Editing a minibinder against an HNH nuclease domain-containing protein

Target, an HNH nuclease domain-containing protein (possibly a single domain of it): MSNDRESWRPIPGWENFYEVSDLGRVRSVNRTIETRPGVFANRRGRVLTPSLSPDGYAHVWLCRGNRRTFQRVSRAVATAWHGPCPKGMECRHLDGDKTNNTPANLAWGSRSENTHDKVRHGTHPMARKTHCKRGHPLSGPNVYMINGGRRCRTCVNQQKRDRRARIKHERKVA

Starting design, a 63-residue minibinder: SEEERYDRMAELLVEGALEGVDEDELQGFSLHLNRMAERLGPDSKAAWLRRIYEAFERLEKRQ

Co-folded model of the target and the binder:
Amino acid sequence: MSNDRESWRPIPGWENFYEVSDLGRVRSVNRTIETRPGVFANRRGRVLTPSLSPDGYAHVWLCRGNRRTFQRVSRAVATAWHGPCPKGMECRHLDGDKTNNTPANLAWGSRSENTHDKVRHGTHPMARKTHCKRGHPLSGPNVYMINGGRRCRTCVNQQKRDRRARIKHERKVA
Amino acid sequence: SEEERYDRMAELLVEGALEGVDEDELQGFSLHLNRMAERLGPDSKAAWLRRIYEAFERLEKRQ
Repeated sequence: MSNDRESWRPIPGWENFYEVSDLGRVRSVNRTIETRPGVFANRRGRVLTPSLSPDGYAHVWLCRGNRRTFQRVSRAVATAWHGPCPKGMECRHLDGDKTNNTPANLAWGSRSENTHDKVRHGTHPMARKTHCKRGHPLSGPNVYMINGGRRCRTCVNQQKRDRRARIKHERKVA
Repeated sequence: SEEERYDRMAELLVEGALEGVDEDELQGFSLHLNRMAERLGPDSKAAWLRRIYEAFERLEKRQ
């Protein structure tokens, strides 16, 4: 099913060269470039294929003449939709899926908030939920800090008793 | 060592090889590096690629 309502915005600082979309895509635009002084050529735009860092972040190269930037897609989308990154903040993925770069999934947040999301037992999707995956509230007395991460107290206590069941689940993948 | 070789390659790419690289070829460059890294074990692949991606991102933050 085609999405004829996909909306594109220029990447700030790259107007007339690159855009990002509300589906989290990046494209170069049809553009005229100066190949040498006084000589111009047309270049056809295209949607770019991002590469993933080891930590799962999507990147593309942005090029204009000798200017080259290795651009994290999430930051470009967040800047285009939510404005420039406030001082001291980082881009957060609200559903924990670093490949979901739709503007609705992105927000500027403090480094402390991002660290809590990453460090909490490697379970990134839990950071922005109101309830953990087992339905327990991630609020009030049921949330505590372990070494820089937020944890569901109920799930942590149950995990200590259910270690054998977790190993059994891992064997289903093997 | 192979890690030292890849580190030197990443430094050379960051310092100057990018000046002459064609725009269309550069777009897939990180994908190419990821494919090259498949010859390494999982831990070495992640460590090597992280060094390169961090070097590229530092370029983004420099003046």

The site lay mainly on the target's strands and neighbouring loops, with aromatic W61 and F70 near a stretch from T49 to D55 and several arginines. The binder met it chiefly with helices 2 and 3, joined by L18 in helix 1 and V21 in a loop. All structures and binding effects here were computed, and none was tested experimentally.

Round 1. K61E, in helix 3, was predicted to improve binding. Neither side chain held a steady contact with the target. Elsewhere, binder L59 gained packing against target W61, while binder S30 lost its hydrogen bond to that ring. The charge reversal may have suited an arginine-rich site, though direct contacts did not explain the gain. This design became the baseline.

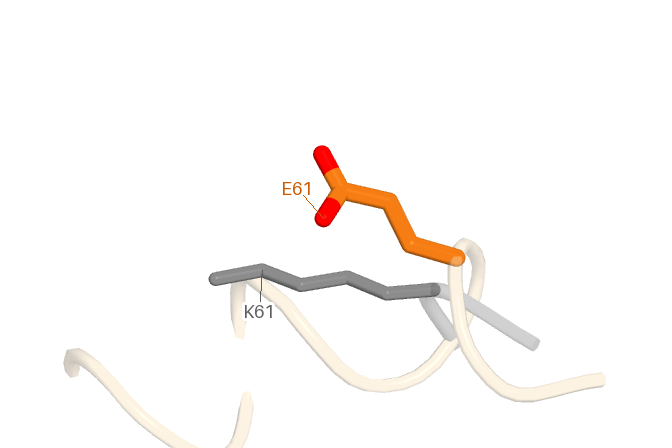
K61E, with no target residue near enough to draw; in the close-ups, old side chains are gray, new ones orange and target residues blue. In every panel, a dashed line is a polar contact in that particular model; the text goes by what most predictions agree on, which may be fewer bonds.

Round 2. Q27N, in helix 2, was predicted to impair binding. Asparagine still packed against target W61 and hydrogen-bonded to its backbone, but no longer reached target L48. Binder S30 also lost contact with target F70. Glutamine's extra carbon probably mattered for spanning this surface, and Q27 stayed.

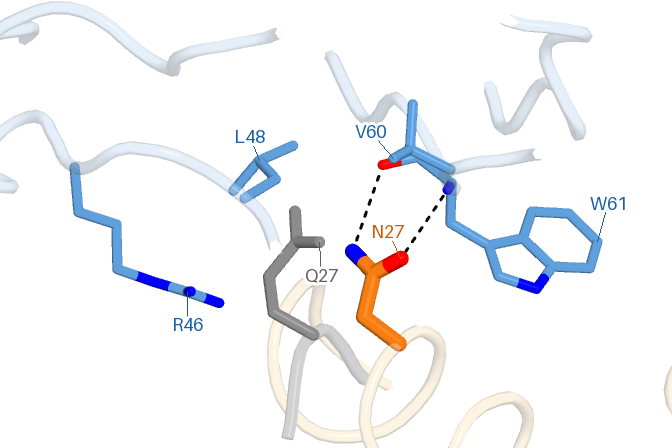
Q27N beside target R46, L48, V60 and W61.

Round 3. With E23I in helix 2, the design was far less likely to bind, by the model. The glutamate had hydrogen-bonded to target Y18, formed a salt bridge with target R31 and rested against target C63. Isoleucine cannot make such polar bonds, which may explain why no reliable complex emerged. The edit was dropped.

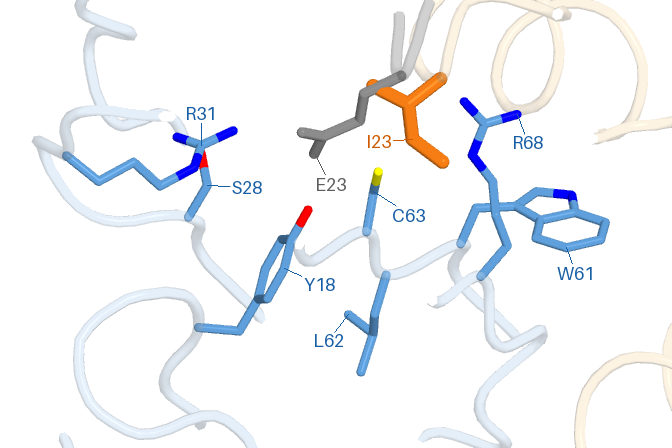
E23I among target Y18, R31, C63 and R68.

Round 4. Y6K and L18A in helix 1, together with K45A in helix 3, were predicted to be severely damaging. Binder Y6 and K45 had made no lasting target contact, and L18 only grazed target R68 in this baseline. The variant could not be placed with confidence and was set aside. Those sparse contacts neither explained the loss nor singled out an edit.

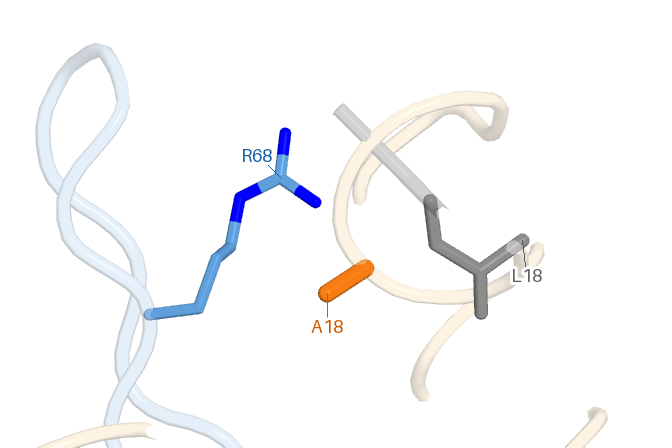
L18A near target R68, with the variant laid onto the earlier design's pose.

Round 5. Y53F, in helix 3, was predicted to diminish binding sharply. Phenylalanine still lay against target L52, S53, P54 and F70, but lost the hydrogen bonds to target S51 and the L52 backbone, along with packing on target H59. The salt bridge from binder R50 to target D55 also disappeared. Since only a hydroxyl was removed, that group appeared to anchor the ring. Tyrosine was retained.

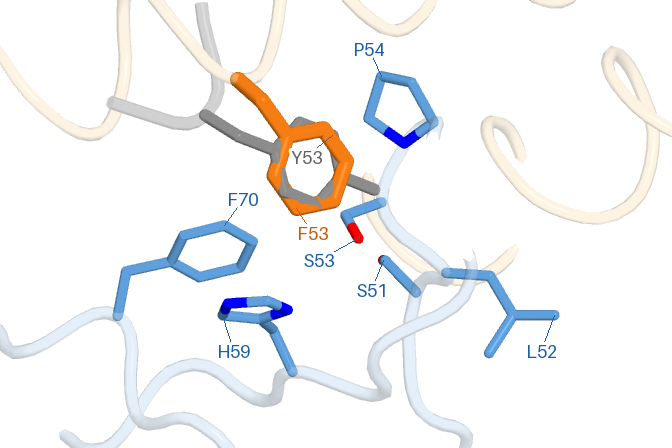
Y53F with target S51, L52, S53, P54, H59 and F70.

Round 6. The helix 2 edits E23L, D24S and S30K made binding much less likely, by the model. Binder E23 and D24 had formed salt bridges with target R31 and R46, respectively, while S30 had bonded to target S51 and touched F70. No dependable binding arrangement was found, and the baseline stood. Removing two acids and adding a base plausibly suited the arginines poorly, though individual effects could not be separated.

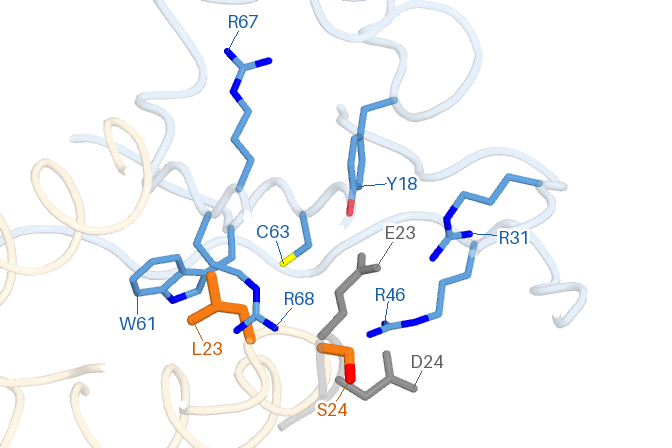
E23L and D24S near target Y18, R31, R46 and R68, overlaid on the earlier design's pose.

Round 7. V21A, in the loop before helix 2, was predicted to impair binding. Its hydrogen bond to target R68 survived, as backbone bonds can when a side chain changes. Binder L18 gained packing on target W61, but binder Y53 lost its bond to the target L52 backbone. Valine may have helped hold the loop in shape, although its own contacts offered no explanation. It stayed.

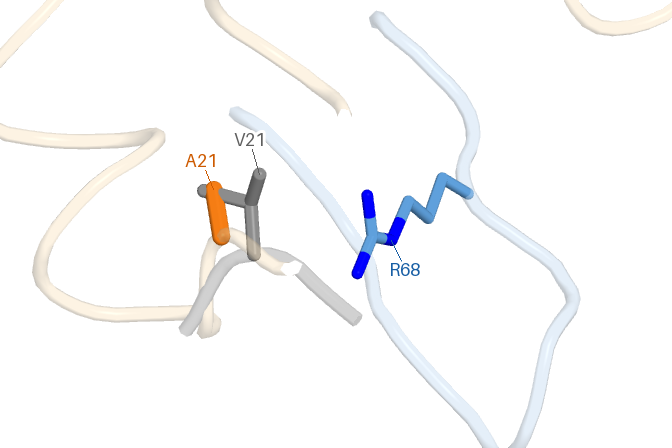
V21A beside target R68.

Round 8. L26G, in helix 2, was predicted to be highly damaging. Leucine had packed against target W61 and R68, with its backbone hydrogen-bonded to W61. Glycine removes that hydrophobic surface and tends to loosen helices, and either effect could explain why the model found no convincing complex. The edit was discarded.

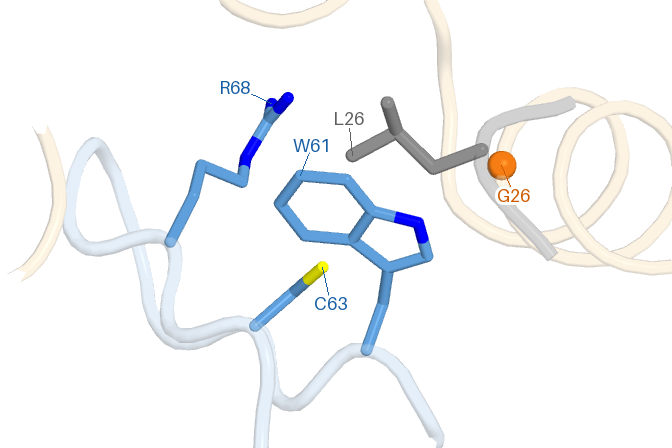
L26G near target W61, C63 and R68, superimposed on the earlier design's pose.

Round 9. After F56V in helix 3, the design was far less likely to bind, by the model. Phenylalanine had rested against the rings of target W61 and F70, whereas the variant had no trustworthy placement. Valine was probably too short to cover this aromatic patch. The baseline was unchanged.

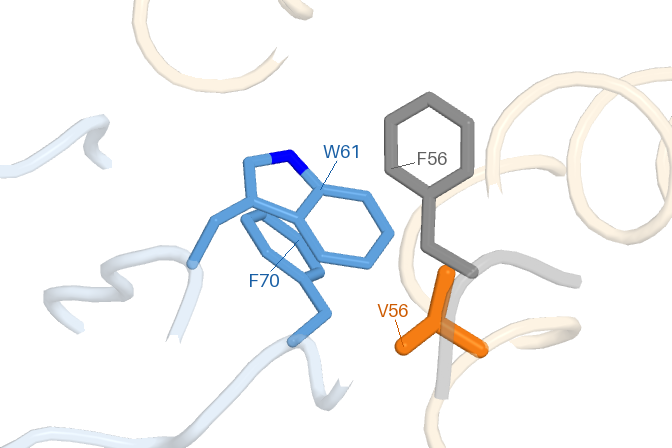
F56V with target W61 and F70.

Round 10. Q27E, in helix 2, was predicted to impair binding greatly. Glutamate formed a salt bridge with target R46, but gave up packing on target L48 and W61 and the hydrogen bond to the W61 backbone. Unlike glutamine's amide, a carboxylate cannot donate a hydrogen bond, and its charge may have drawn it toward the arginine. The new bridge apparently did not compensate, so Q27 remained.

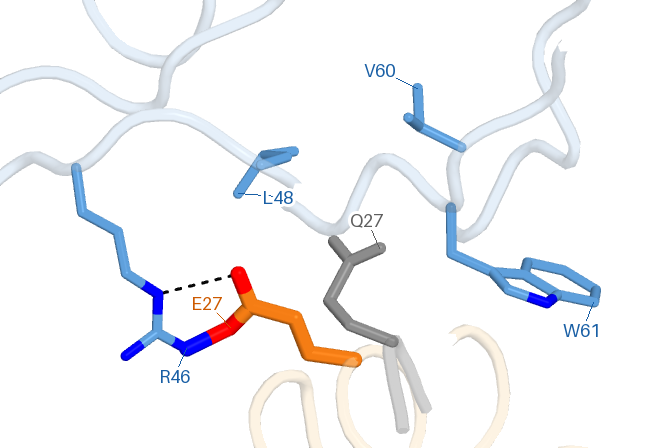
Q27E beside target R46, L48, V60 and W61.

Round 11. F56I, in helix 3, was predicted to diminish binding. Isoleucine preserved packing on target W61 and F70, and the predicted loss was smaller than with valine. New hydrogen bonds appeared elsewhere, but binder E57 lost its bond to target H59. The extra carbon probably restored some reach, while the branched shape still fitted less well than phenylalanine. The edit was not kept.

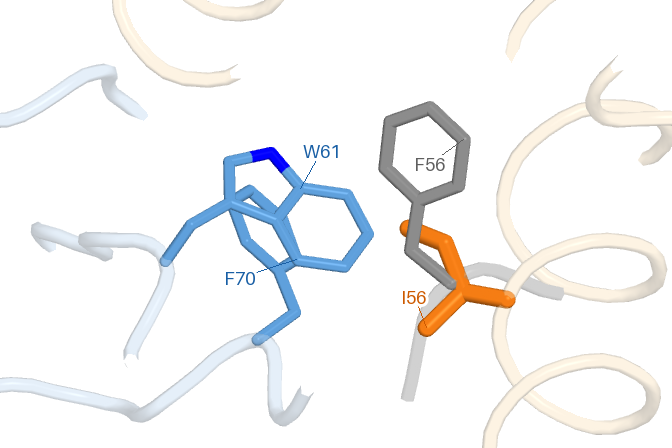
F56I with target W61 and F70.

Round 12. L31I in helix 2, with E54R and F56M in helix 3, was predicted to boost binding. Binder I31 touched target T49 and S51 as leucine had, and position 54 still had no stable target contact. Methionine, long and flexible, maintained the packing on target W61 and F70. Binder L18 gained packing on target W61 and a backbone hydrogen bond to target R68. No single edit could be credited, and all three entered the baseline.

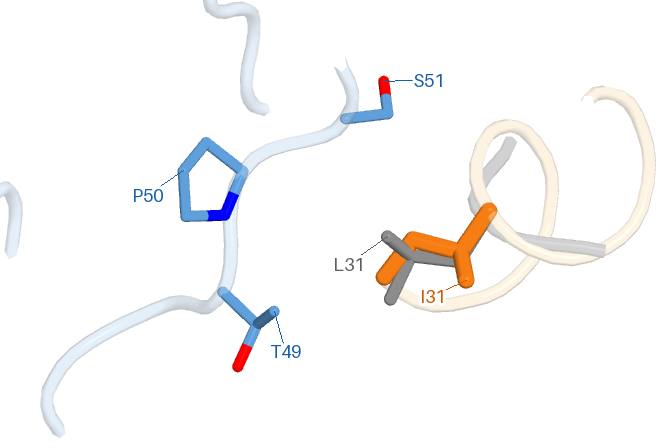
L31I next to target T49, P50 and S51.

Round 13. Y53F, tried on this newer baseline, was predicted to be very damaging. The helix 3 ring again lost its hydrogen bonds to target S51 and the L52 backbone, and its contact with target H59. Binder L49 also lost contact with target P54, and gains along helix 2 did not appear to compensate. The repeat strengthened the case for the hydroxyl, and Y53 stayed.

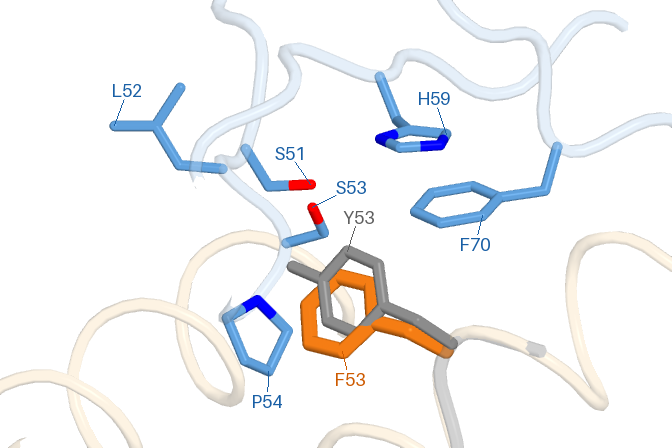
Y53F among target S51, L52, S53, P54, H59 and F70.

Round 14. D22N in the loop, plus E23A and S30Y in helix 2, left the design much less likely to bind, by the model. Position 22 only brushed target R68 before and after. A23 lost the bonds to target Y18 and R31 and scarcely reached C63. Y30 leaned on target S51 without serine's hydrogen bond or its contact with F70, and binder I31 lost its packing on the target. Lost charge and added bulk were both plausible causes, and the set was dropped.

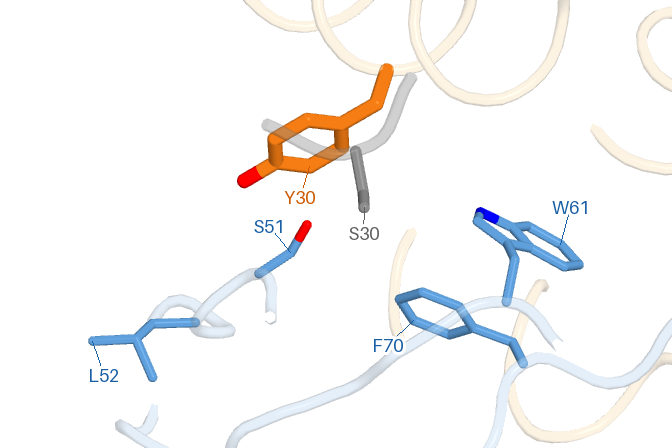
S30Y near target S51, L52, W61 and F70.

Round 15. E23D, in helix 2, was predicted to be advantageous. Aspartate kept the contact with target C63 but exchanged the bonds to target Y18 and R31 for a salt bridge with target R68. Binder S30 switched its hydrogen bond from target S51 to W61. The shorter acid may have helped secure R68, which binder L18, V21 and L26 also contacted. D23 joined the baseline.

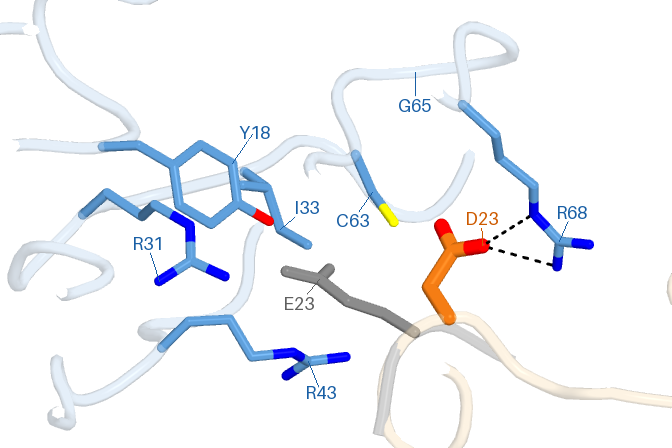
E23D among target Y18, R31, C63 and R68.

Round 16. N34S, in helix 2, was predicted to impair binding substantially. Serine retained the hydrogen bond to the target L52 backbone and added packing on target S51 and L52, so the contacts did not explain the result. A shorter side chain might have required a less comfortable approach to make the same bond. N34 was kept.

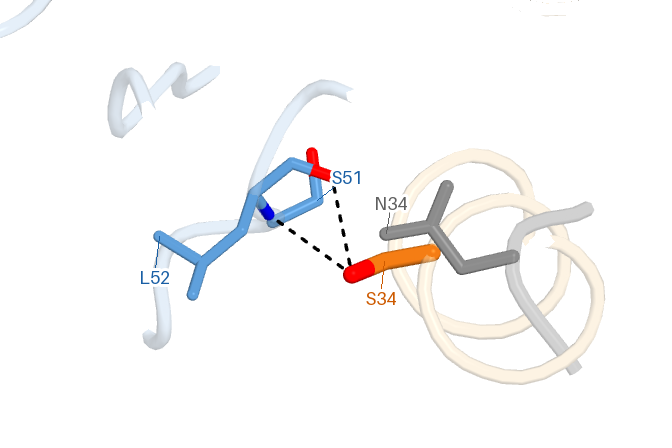
N34S beside target S51 and L52.

Round 17. For S30W, in helix 2, the model predicted greatly diminished binding. Tryptophan replaced serine's hydrogen bond to target W61 with one to target S51 and packed against W61 and F70. However, binder N34 lost its bond to the target L52 backbone, and binder E57 and L59 lost packing on target H59 and W61, respectively. The large ring probably displaced its neighbours, and serine stayed.

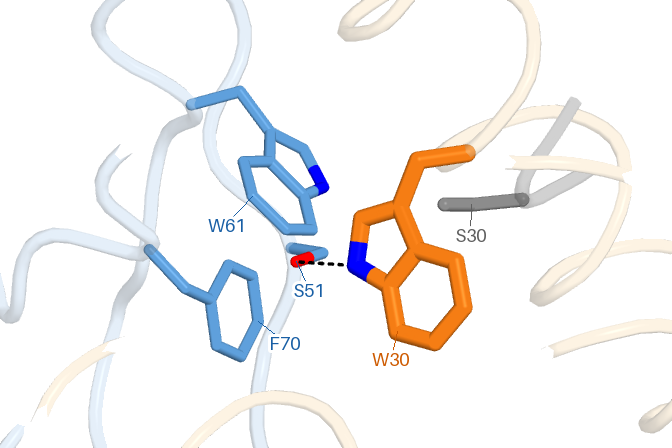
S30W with target S51, W61 and F70.

Round 18. L18A alone, in helix 1, was predicted to impair binding. Leucine had packed on target W61 and made a backbone hydrogen bond to target R68, whereas alanine merely skimmed R68. Binder D24 gained a salt bridge with target R46, apparently too little to offset the lost hydrophobic contact. The baseline kept L18.

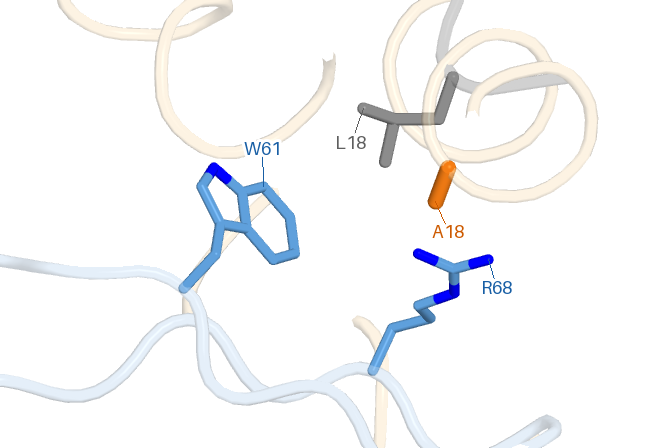
L18A near target W61 and R68.

Round 19. Combining L18A, D23E and Y53F, one in each helix, was predicted to be severely damaging. The edits removed the leucine against target W61, lengthened the acid paired with target R68 and deleted the hydroxyl near target S51 and L52. No credible complex was obtained, and the variant was discarded. Each substitution had also been disfavored in a single-residue comparison, though their shares here were unknown.

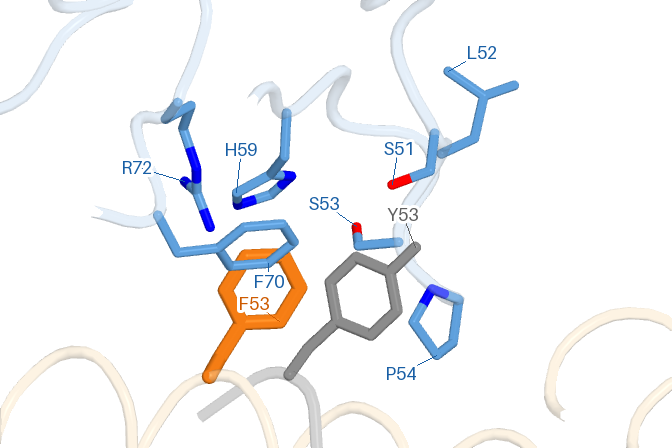
Y53F near target S51, L52, H59 and F70, laid onto the earlier design's pose.

The best design was the baseline from round 15, carrying E23D, L31I, E54R, F56M and K61E. It had a confidently modelled interface and was predicted to bind far better than the start.

Final design: SEEERYDRMAELLVEGALEGVDDDELQGFSIHLNRMAERLGPDSKAAWLRRIYRAMERLEERQ

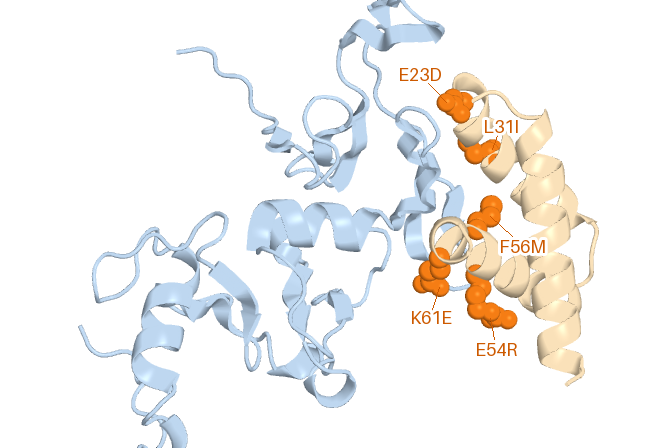
The whole final complex, with the target pale blue, the binder pale orange and side chains that differ from the start as orange spheres.

The predictions favor a binder that covers target W61 and F70 with well-fitting hydrophobic side chains: leucines at binder positions 18 and 26, and methionine or phenylalanine at 56 rather than valine or isoleucine. Around that patch they favor precise polar groups. These are binder Y53 bonding to target S51 and L52, N34 reaching the L52 backbone, and a neutral, full-length Q27 lying across target L48 and W61.

Among charges, the predictions favor an acid at binder position 23, preferably aspartate paired with target R68, and glutamate over lysine at 61. Binder R50, E57 and E60 formed salt bridges with target D55, R72 and R67, respectively, though they were never edited. The changes to avoid, by the model, are removing the Y53 hydroxyl, putting bulk at binder position 30, making 23 hydrophobic or 27 acidic, and trimming L18, V21, L26, Q27 or N34. A new contact was no guarantee of better predicted binding, particularly when existing ones were lost along with it.